# Mutating a nanobody at its interface with QacR

The starting design was a nanobody (VHH) modelled against a mostly helical surface of QacR, a bacterial HTH-type transcriptional regulator.

Target sequence: MNLKDKILGVAKELFIKNGYNATTTGEIVKLSESSKGNLYYHFKTKENLFLEILNIEESKWQEQWKKEQIKCKTNREKFYLYNELSLTTEYYYPLQNAIIEFYTEYYKTNSINEKMNKLENKYIDAYHVIFKEGNLNGEWCINDVNAVSKIAANAVNGIVTFTHEQNINERIKLMNKFSQIFLNGLSK

Starting nanobody: QVQLQESGGGLVQPGGSLRLSCAASGFIVGSRWMYWVRQAPEKGLEWVSTIEPGGGTTYYKDSVKGRFTVSRDNAKNTLYLQMNSLKPEDAAQYYCATLDRVGPQFRVYRGQGTQVTVSS

Co-folded model of the target and the binder:
């Protein structure tokens, strides 16, 4: 394990345990057995270090999606699978409390908001790819792929969030029914 | 549109109690992860409490466990924080917030806050 990965691992654990603001770069350096110079070289700031941790978590999700979508023959199948994966991989993110501290503090800072928006858009981009490729393959005829992608992403988020405490089998059935209704609404 | 408005702050003596309210609009309070966070002067924001959507499992920062209780009233679309046995270190601007999650992505909304002051 290189020093960069050790810093990231230690920082993630500290952010989970103590929150964003209570975690210091001094603590991170000490527990990762690194130096302030090495932390600065890789990340520059605590803000960038935290954003890199978030980017790594998003990348893990996108890598899982790349592996899983190989099973699909159509973009219709990709839509069902992506929605189910959003539900079945949903879990309490231990980082949520650090995220609420970080984003609530920086929500008016333009440069941080742009970085956060880029992270948020990666999830929506998967829908954009699915719907755009479905247009190209004749599976549907969508004029406003961006709007349809945002609608789908927000509806799925609502299902994932609101059904959190329901039985997983019932949640999957509801998600599949949503997927069916949504795609049927796109048919021409 | 998501809007949050905190109220109920004020001045109390150490050991006193306050009940904060957060009126929500543009969403159903029980359908979202809801949070209380606070900011003391010259300090960063600090997570205080969380309530889950649906069944309403609650979580607390260790320093407030046993003293603070988060709750909600879905009929009034309002989140509450009951704060008992208040200490000088609890003095802060208190915000309610919600986490809008799309897959692994997050968006955070918060209100303007309400001030809690603890002094003898």
């Amino acid at each position: 394990m290189n020093l960069k990965d050790k810093i990231l691992g230690v920082a993630k654990e500290l952010f989970i345990k103590n929150g964003y603001n209570a975690t210091t770069t001094g603590e991170i350096v000490k527990l990762s057995e690194s130096s302030k110079g090495n932390l600065y070289y890789h990340f520059k700031t605590k803000e960038n270090l935290f954003l890199e941790i978030l980017n790594i978590e998003e990348s893990k999700w996108q890598e899982q999606w790349k592996k899983e979508q190989i099973k699909c023959k159509t973009n219709r199948e990709k839509f069902y699978l992506y929605n189910e994966l959003s539900l079945t991989t949903e879990y309490y993110y231990p980082l949520q409390n650090a995220i609420i501290e970080f984003y609530t503090e920086y929500y008016k800072t333009n440069s941080i908001n742009e970085k956060m928006n880029k992270l948020e858009n990666k999830y929506i981009d998967a829908y954009h790819v699915i719907f755009k490729e479905g247009n190209l393959n004749g599976e549907w005829c969508i004029n406003d792929v961006n709007a349809v992608s945002k609608i789908a992403a927000n509806a799925v988020n609502g299902i994932v969030t609101f059904t959190h405490e329901q039985n997983i089998n019932e949640r999957i059935k509801l998600m599949n029914k949503f997927s069916q209704i949504f795609l049927n609404g796109l048919s021409k | 549109q998501v809007q949050l408005q905190e109220s109920g702050g004020g001045l109390v003596q150490p050991g006193g109690s306050l009940r904060l309210s957060c009126a929500a609009s543009g969403f159903i309070v029980g359908s979202r992860w809801m949070y209380w966070v606070r900011q003391a002067p010259e300090k960063g924001l600090e997570w205080v409490s969380t309530i889950e959507p649906g069944g309403g499992t609650t979580y607390y920062k260790d320093s407030v466990k046993g003293r603070f209780t988060v709750s909600r009233d879905n009929a009034k679309n309002t989140l509450y924080l009951q704060m008992n046995s208040l200490k000088p270190e609890d003095a802060a601007q208190y915000y309610c917030a919600t986490l809008d999650r799309v897959g692994p992505q997050f968006r955070v909304y918060r209100g303007q806050g309400t001030q809690v002051t603890v002094s003898s």

All structures and outcomes were computational predictions, untested by experiment. Residues are numbered sequentially along each chain, not by an antibody scheme.

In the nanobody's framework, Leu45 rested on QacR Thr104 and Glu105, and Trp47 hydrogen-bonded to QacR Asn97. In CDR1, Trp33 lay against target Tyr92, and Tyr35 met target Gln96 and Ile100. In CDR3, Leu99 contacted QacR Gln96, the Arg101 backbone bonded to QacR Asn157, and Val108 covered QacR Ile100, Tyr103 and Thr104. Each mutant was made from and compared with the current lead, initially this design.

## 1. W33G and G103M

W33G removed the CDR1 ring lying against QacR Tyr92, while G103M enlarged a CDR3 glycine that grazed QacR Asn157. Predicted binding was weaker, and the mutant could not be placed reliably. Lost aromatic packing or reduced loop flexibility could have been responsible.

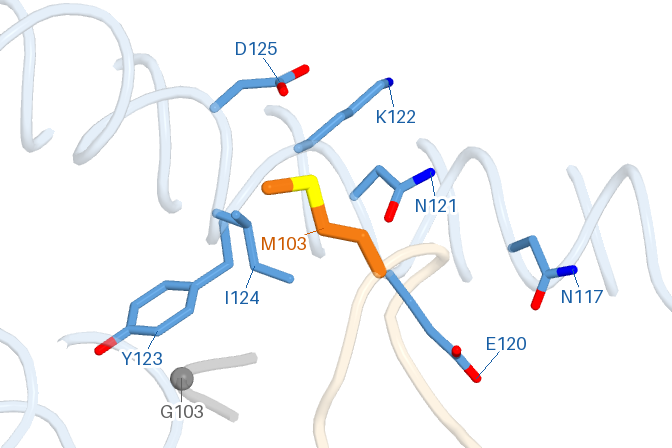
G103M on the earlier design's pose near QacR Glu120 and Tyr123, with the old residue gray, the new orange and target residues blue. Each close-up shows one of several predicted models, with close polar atoms joined by dashes; only those that persist from model to model count as bonds in the text.

## 2. R101Y and G103Y

Tyrosines replaced Arg101 and Gly103, which met QacR Asn157 through a backbone hydrogen bond and a faint contact, respectively. Predicted binding hardly changed. Both rings only skimmed the target around Asn157, suggesting that their bulk found little to grip.

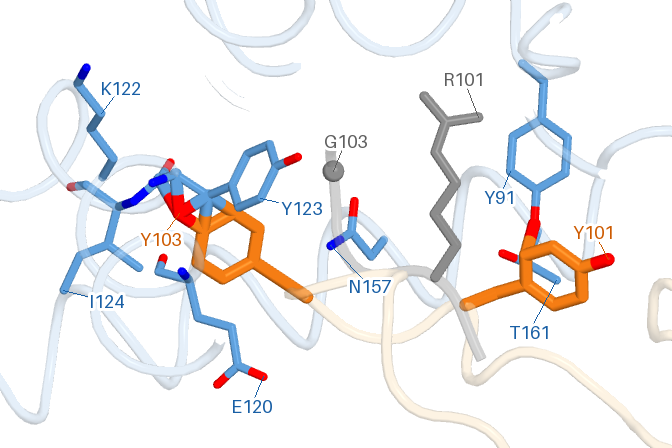
R101Y and G103Y near QacR Tyr123 and Asn157, with the earlier binder overlaid on the new pose.

## 3. R101W

Arg101, bonded through its backbone to target Asn157, became tryptophan. By the model, this mutant was about as likely to bind as the current lead. The indole merely brushed QacR Gln96, Asn157 and Thr161, so the arginine appeared dispensable.

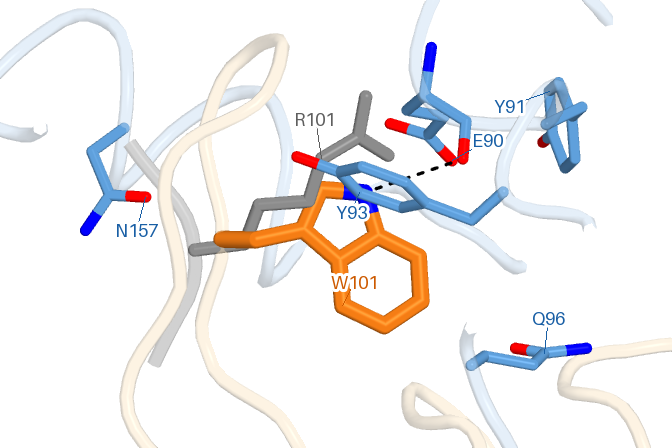
R101W beside QacR Tyr93, Gln96 and Asn157.

## 4. R101F and P104G

R101F changed the same partner of QacR Asn157, and P104G replaced a CDR3 proline with no consistent target contact. The modelled interface neither improved nor deteriorated. Phe101 met QacR Glu120 and Asn154, Gly104 made only light contacts, and binder Gln105 and Phe106 reached target Asn117 and Glu120, respectively. The loop seemed to rearrange without net benefit.

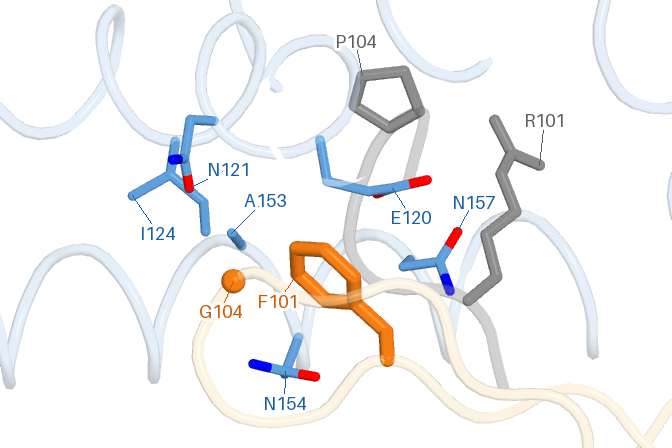
R101F and P104G near QacR Glu120 and Asn154, with the earlier binder overlaid on the new pose.

## 5. A97K

Lysine replaced Ala97, which sat at the base of CDR3 just within reach of QacR Ile100. The mutation was predicted to diminish binding. No dependable pose emerged, perhaps because a long, charged side chain fitted poorly beside that hydrophobic residue.

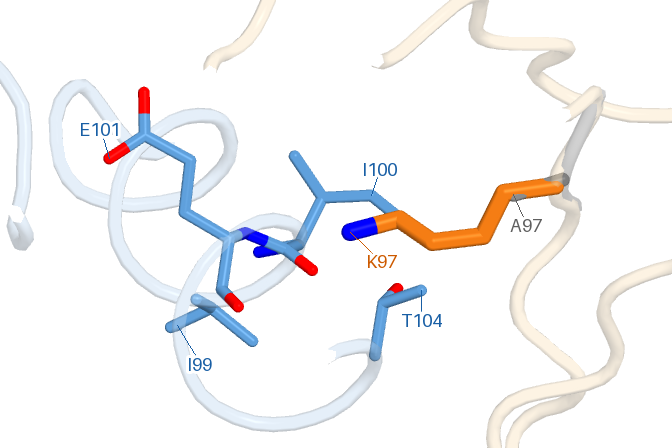
A97K on the earlier design's pose near QacR Ile99 and Ile100.

## 6. V102Y and Q105F

Aromatic residues replaced CDR3 Val102, which grazed QacR Asn157, and Gln105, which had no steady partner. Predicted binding was stronger, and this mutant became the current lead. Tyr102 rested against target Asn157 and Phe105 against target Tyr123. The rings plausibly buried more surface, although their contributions were not separated here.

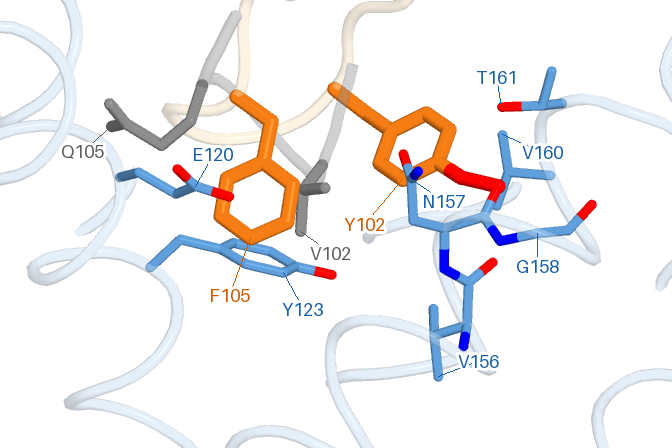
V102Y and Q105F beside QacR Tyr123 and Asn157.

## 7. S31Y

In CDR1, tyrosine replaced Ser31, which lightly touched QacR Thr161, His164 and Glu165. Predicted binding stayed level, and the mutation was not kept. The ring lay against target Phe162, a contact that apparently added little.

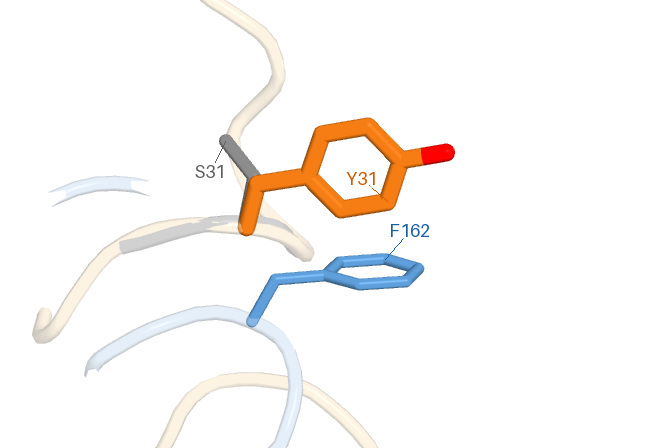
S31Y near QacR Phe162, with the earlier binder overlaid on the new pose.

## 8. D100V and Y102V

Valines replaced CDR3 Asp100, at the fringe of QacR Asn157 and Thr161, and Tyr102, which leaned on the same asparagine. The mutant was less likely to bind, by the model, and had no reliable pose. Loss of the tyrosine's packing was a plausible cause, though Val100 might also have contributed.

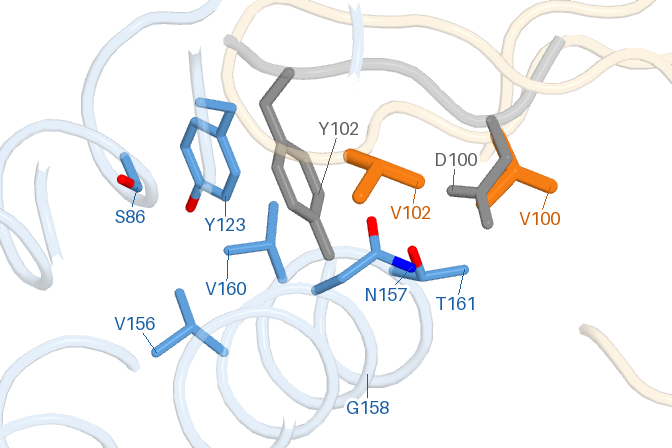
D100V and Y102V on the earlier design's pose near QacR Asn157 and Thr161.

## 9. Y35L and R101L

Leucines replaced Tyr35, which hydrogen-bonded to QacR Gln96 and packed against it and Ile100, and Arg101, by now only brushing QacR Tyr91, Tyr93 and Gln96. Predicted binding was far weaker, with no convincing placement. Since position 101 had tolerated other residues, suspicion fell on Y35L, which removed both a ring and a hydroxyl, but it was not tested alone.

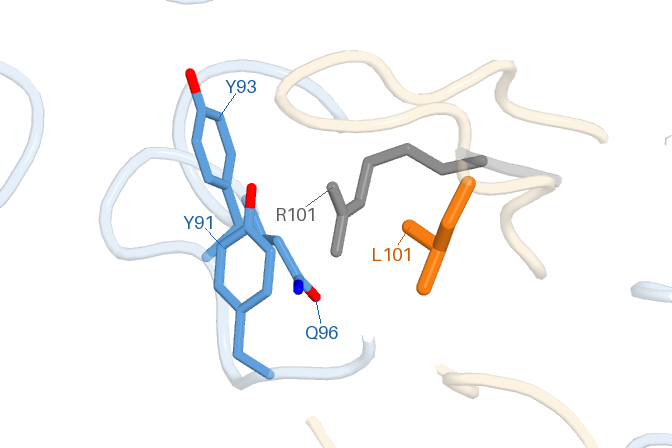
R101L on the earlier design's pose near QacR Tyr91, Tyr93 and Gln96.

## 10. D100Q

Asp100, in marginal contact with target Asn157 and Thr161, became the longer, neutral glutamine. This was predicted to boost binding greatly, and the mutant became the current lead. Gln100 itself had no steady partner. In CDR2, however, Glu52 gained packing and a hydrogen bond with QacR Tyr91, and Pro53 moved from QacR His164 to Phe162. The residue's own contacts did not explain the gain, which may have come indirectly through the loop's shape or charge.

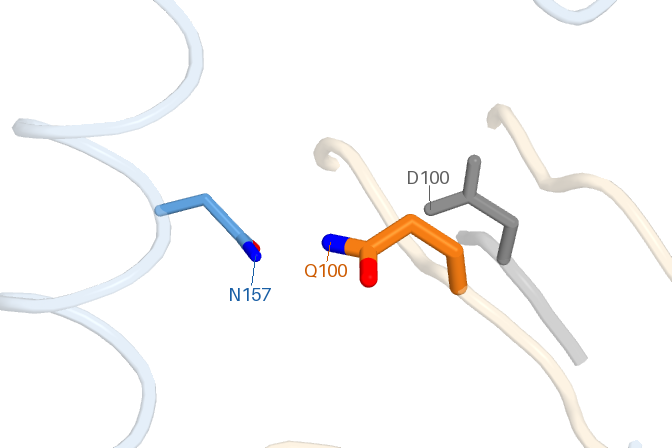
D100Q near QacR Asn157, with the earlier binder overlaid on the new pose.

## 11. Y102P and P104S

Proline replaced Tyr102, which now lay against QacR Tyr123, Ala153 and Asn154 and hydrogen-bonded to the last. Serine replaced Pro104, which sat on QacR Trp61. The modelled interface deteriorated sharply, leaving no trustworthy pose. Together the mutations probably removed packing and altered the bend of CDR3.

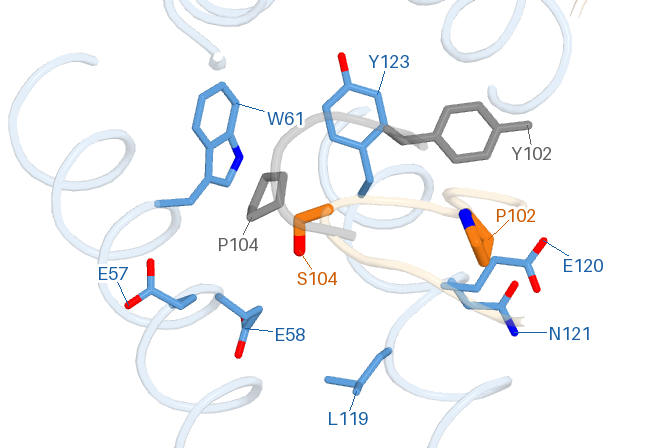
Y102P and P104S on the earlier design's pose near QacR Trp61 and Tyr123.

## 12. P104G and F106Y

P104G removed the ring resting on target Trp61, while F106Y added a hydroxyl to a CDR3 side chain among target Leu54, Ile99 and Met116. Predicted binding was much weaker. Gly104 only grazed QacR Glu58, Tyr106 lay on QacR Ile99 and Tyr103, and binder Glu52 left target Tyr91 for the like-charged Glu165. Either the lost proline packing or a polar group in a hydrophobic site could have unsettled the pose.

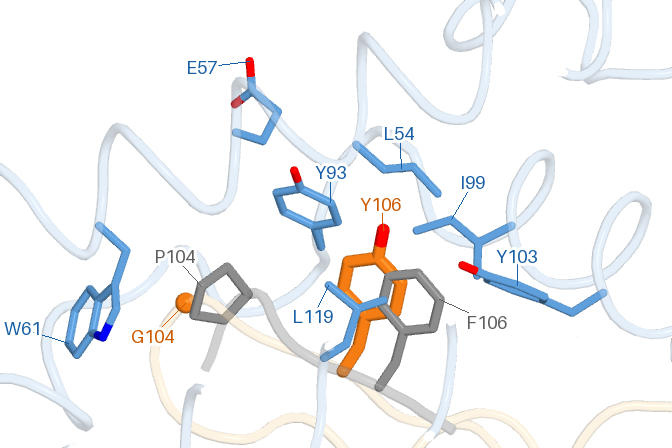
P104G and F106Y among QacR Leu54, Trp61, Ile99 and Tyr103.

## 13. Y102V

Tyr102, the partner of QacR Tyr123, Ala153 and Asn154, reverted to valine, this time alone. The modelled interface deteriorated. Valine contacted target Glu120 and Tyr123 but lacked the hydrogen bond to target Asn154, and binder Trp33 lost its packing on QacR Tyr91 and Tyr92. This isolated a contribution from the tyrosine, probably through its greater reach or its hydroxyl.

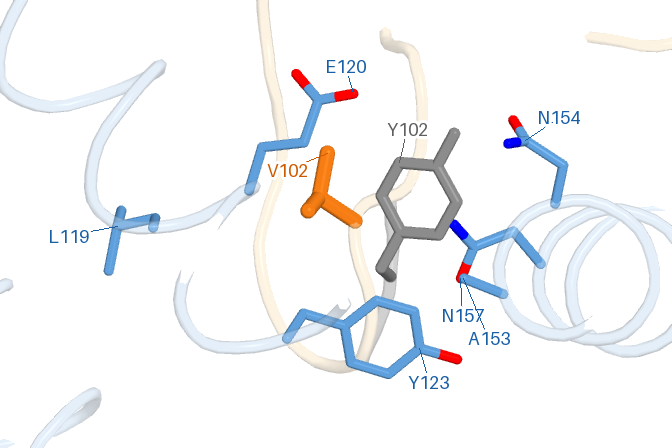
Y102V beside QacR Glu120, Tyr123 and Asn154.

## 14. Q100T and F106G

Threonine replaced Gln100, which had no stable contact, and glycine replaced Phe106, which nestled against QacR Leu54, Ile99 and Met116. By the model, this mutant was far less likely to bind. The Thr100 backbone bonded to target Asn157, but Gly106 scarcely reached target Tyr103. Vacating the hydrophobic patch was a likely cost, although losing glutamine may also have mattered.

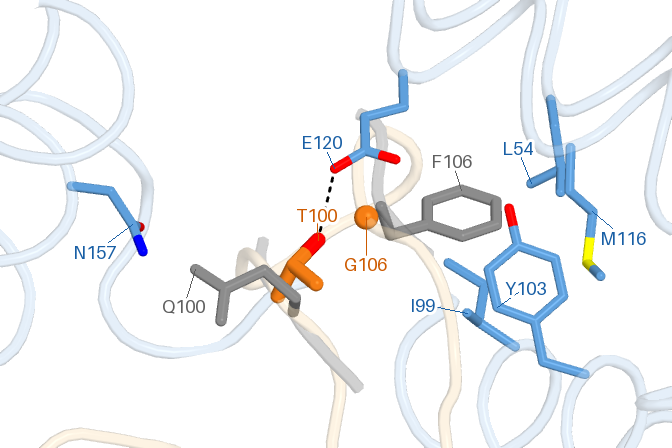
Q100T and F106G with QacR Leu54, Ile99, Met116 and Asn157.

## 15. S31Y

S31Y was tried again on the current lead, where Ser31 just reached QacR Phe162. Predicted binding was essentially unchanged, so serine stayed. Tyr31 packed against that phenylalanine, and binder Tyr35 and Leu99 against target Gln96, suggesting again that added contact need not bring an advantage.

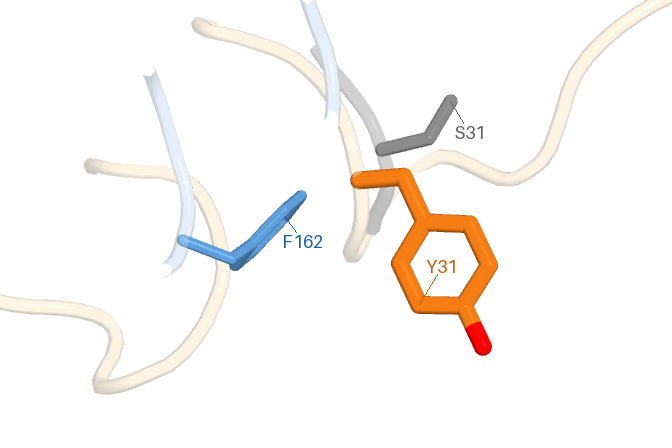
S31Y beside QacR Phe162.

## 16. R101F

Phenylalanine replaced Arg101, which now hydrogen-bonded to the backbone of QacR Glu90 and Tyr91, rested on QacR Tyr93 and bonded through its own backbone to QacR Asn157. The modelled interface was comparable, and the current lead stood. Phe101 kept the latter two contacts and added target Gln96, while binder Glu52 switched from target Tyr91 to His164. These gains may have offset the lost hydrogen bonds.

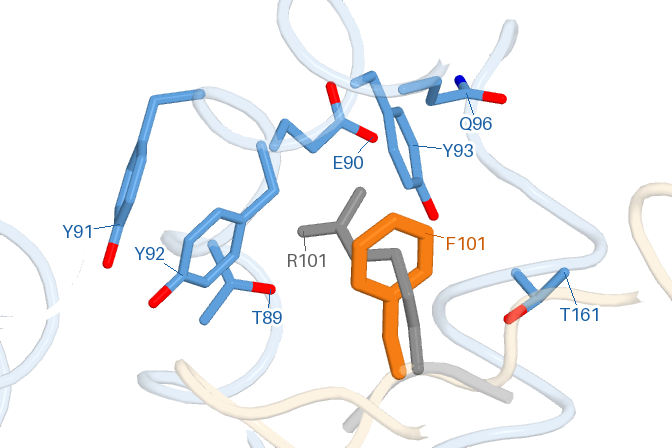
R101F among QacR Glu90, Tyr91, Tyr93 and Gln96.

## 17. L99M and R101F

L99M changed a CDR3 leucine lying on QacR Ile100, while R101F again replaced the arginine that engaged QacR Glu90, Tyr91, Tyr93 and Asn157. The pair was predicted to boost binding and was kept. Met99 spanned target Ile99 and Ile100, and framework Val37 and Trp47 also closed onto that second isoleucine. Phe101 retained target Tyr93 and Asn157. Because R101F alone had been neutral, the flexible methionine probably made the difference, perhaps in concert with the phenylalanine.

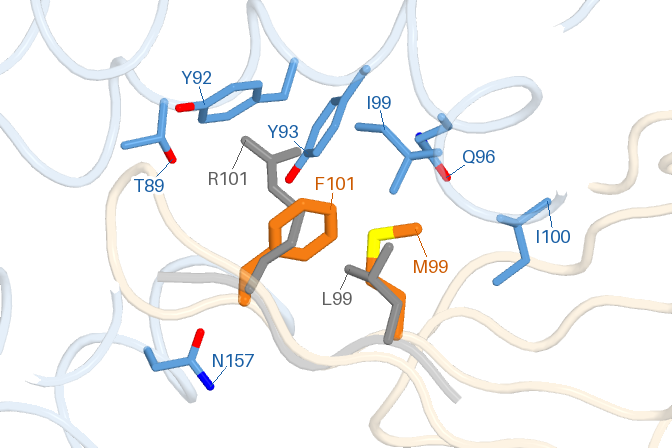
L99M and R101F beside QacR Tyr93, Ile99, Ile100 and Asn157.

## The final design and what the predictions favored

The best design carried L99M, D100Q, R101F, V102Y and Q105F, all in CDR3. Its predicted binding was far stronger than that of the start, although its interface was modelled with only moderate confidence.

Final nanobody: QVQLQESGGGLVQPGGSLRLSCAASGFIVGSRWMYWVRQAPEKGLEWVSTIEPGGGTTYYKDSVKGRFTVSRDNAKNTLYLQMNSLKPEDAAQYYCATMQFYGPFFRVYRGQGTQVTVSS

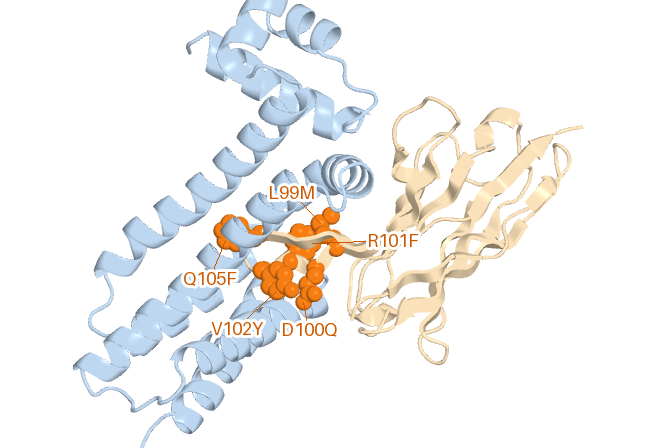
The final complex, with QacR pale blue, the nanobody pale orange and side chains that differ from the start as orange spheres.

The predictions favored hydrophobic cover around QacR Ile100, supplied by the binder's small Ala97 and flexible Met99 together with Tyr35, Val37, Trp47 and Val108. Binder Tyr35 and Trp47 added hydrogen bonds to target Gln96 and Asn97, respectively. Further along CDR3, rings were preferred: Tyr102 and Phe105 against QacR Tyr123, Pro104 against QacR Trp61, and Phe106 against QacR Leu54, Ile99 and Tyr103. Binder position 100 strongly favored glutamine over aspartate despite lacking a steady contact, whereas position 101 accepted arginine or aromatics and position 31 gained nothing from tyrosine.

The predictions argued against lysine at binder position 97 and valine at 102. On the less direct evidence of paired mutations, they also discouraged removing the binder's rings at positions 33, 35 and 106, introducing proline at 102, or replacing Pro104 once it had settled against the target.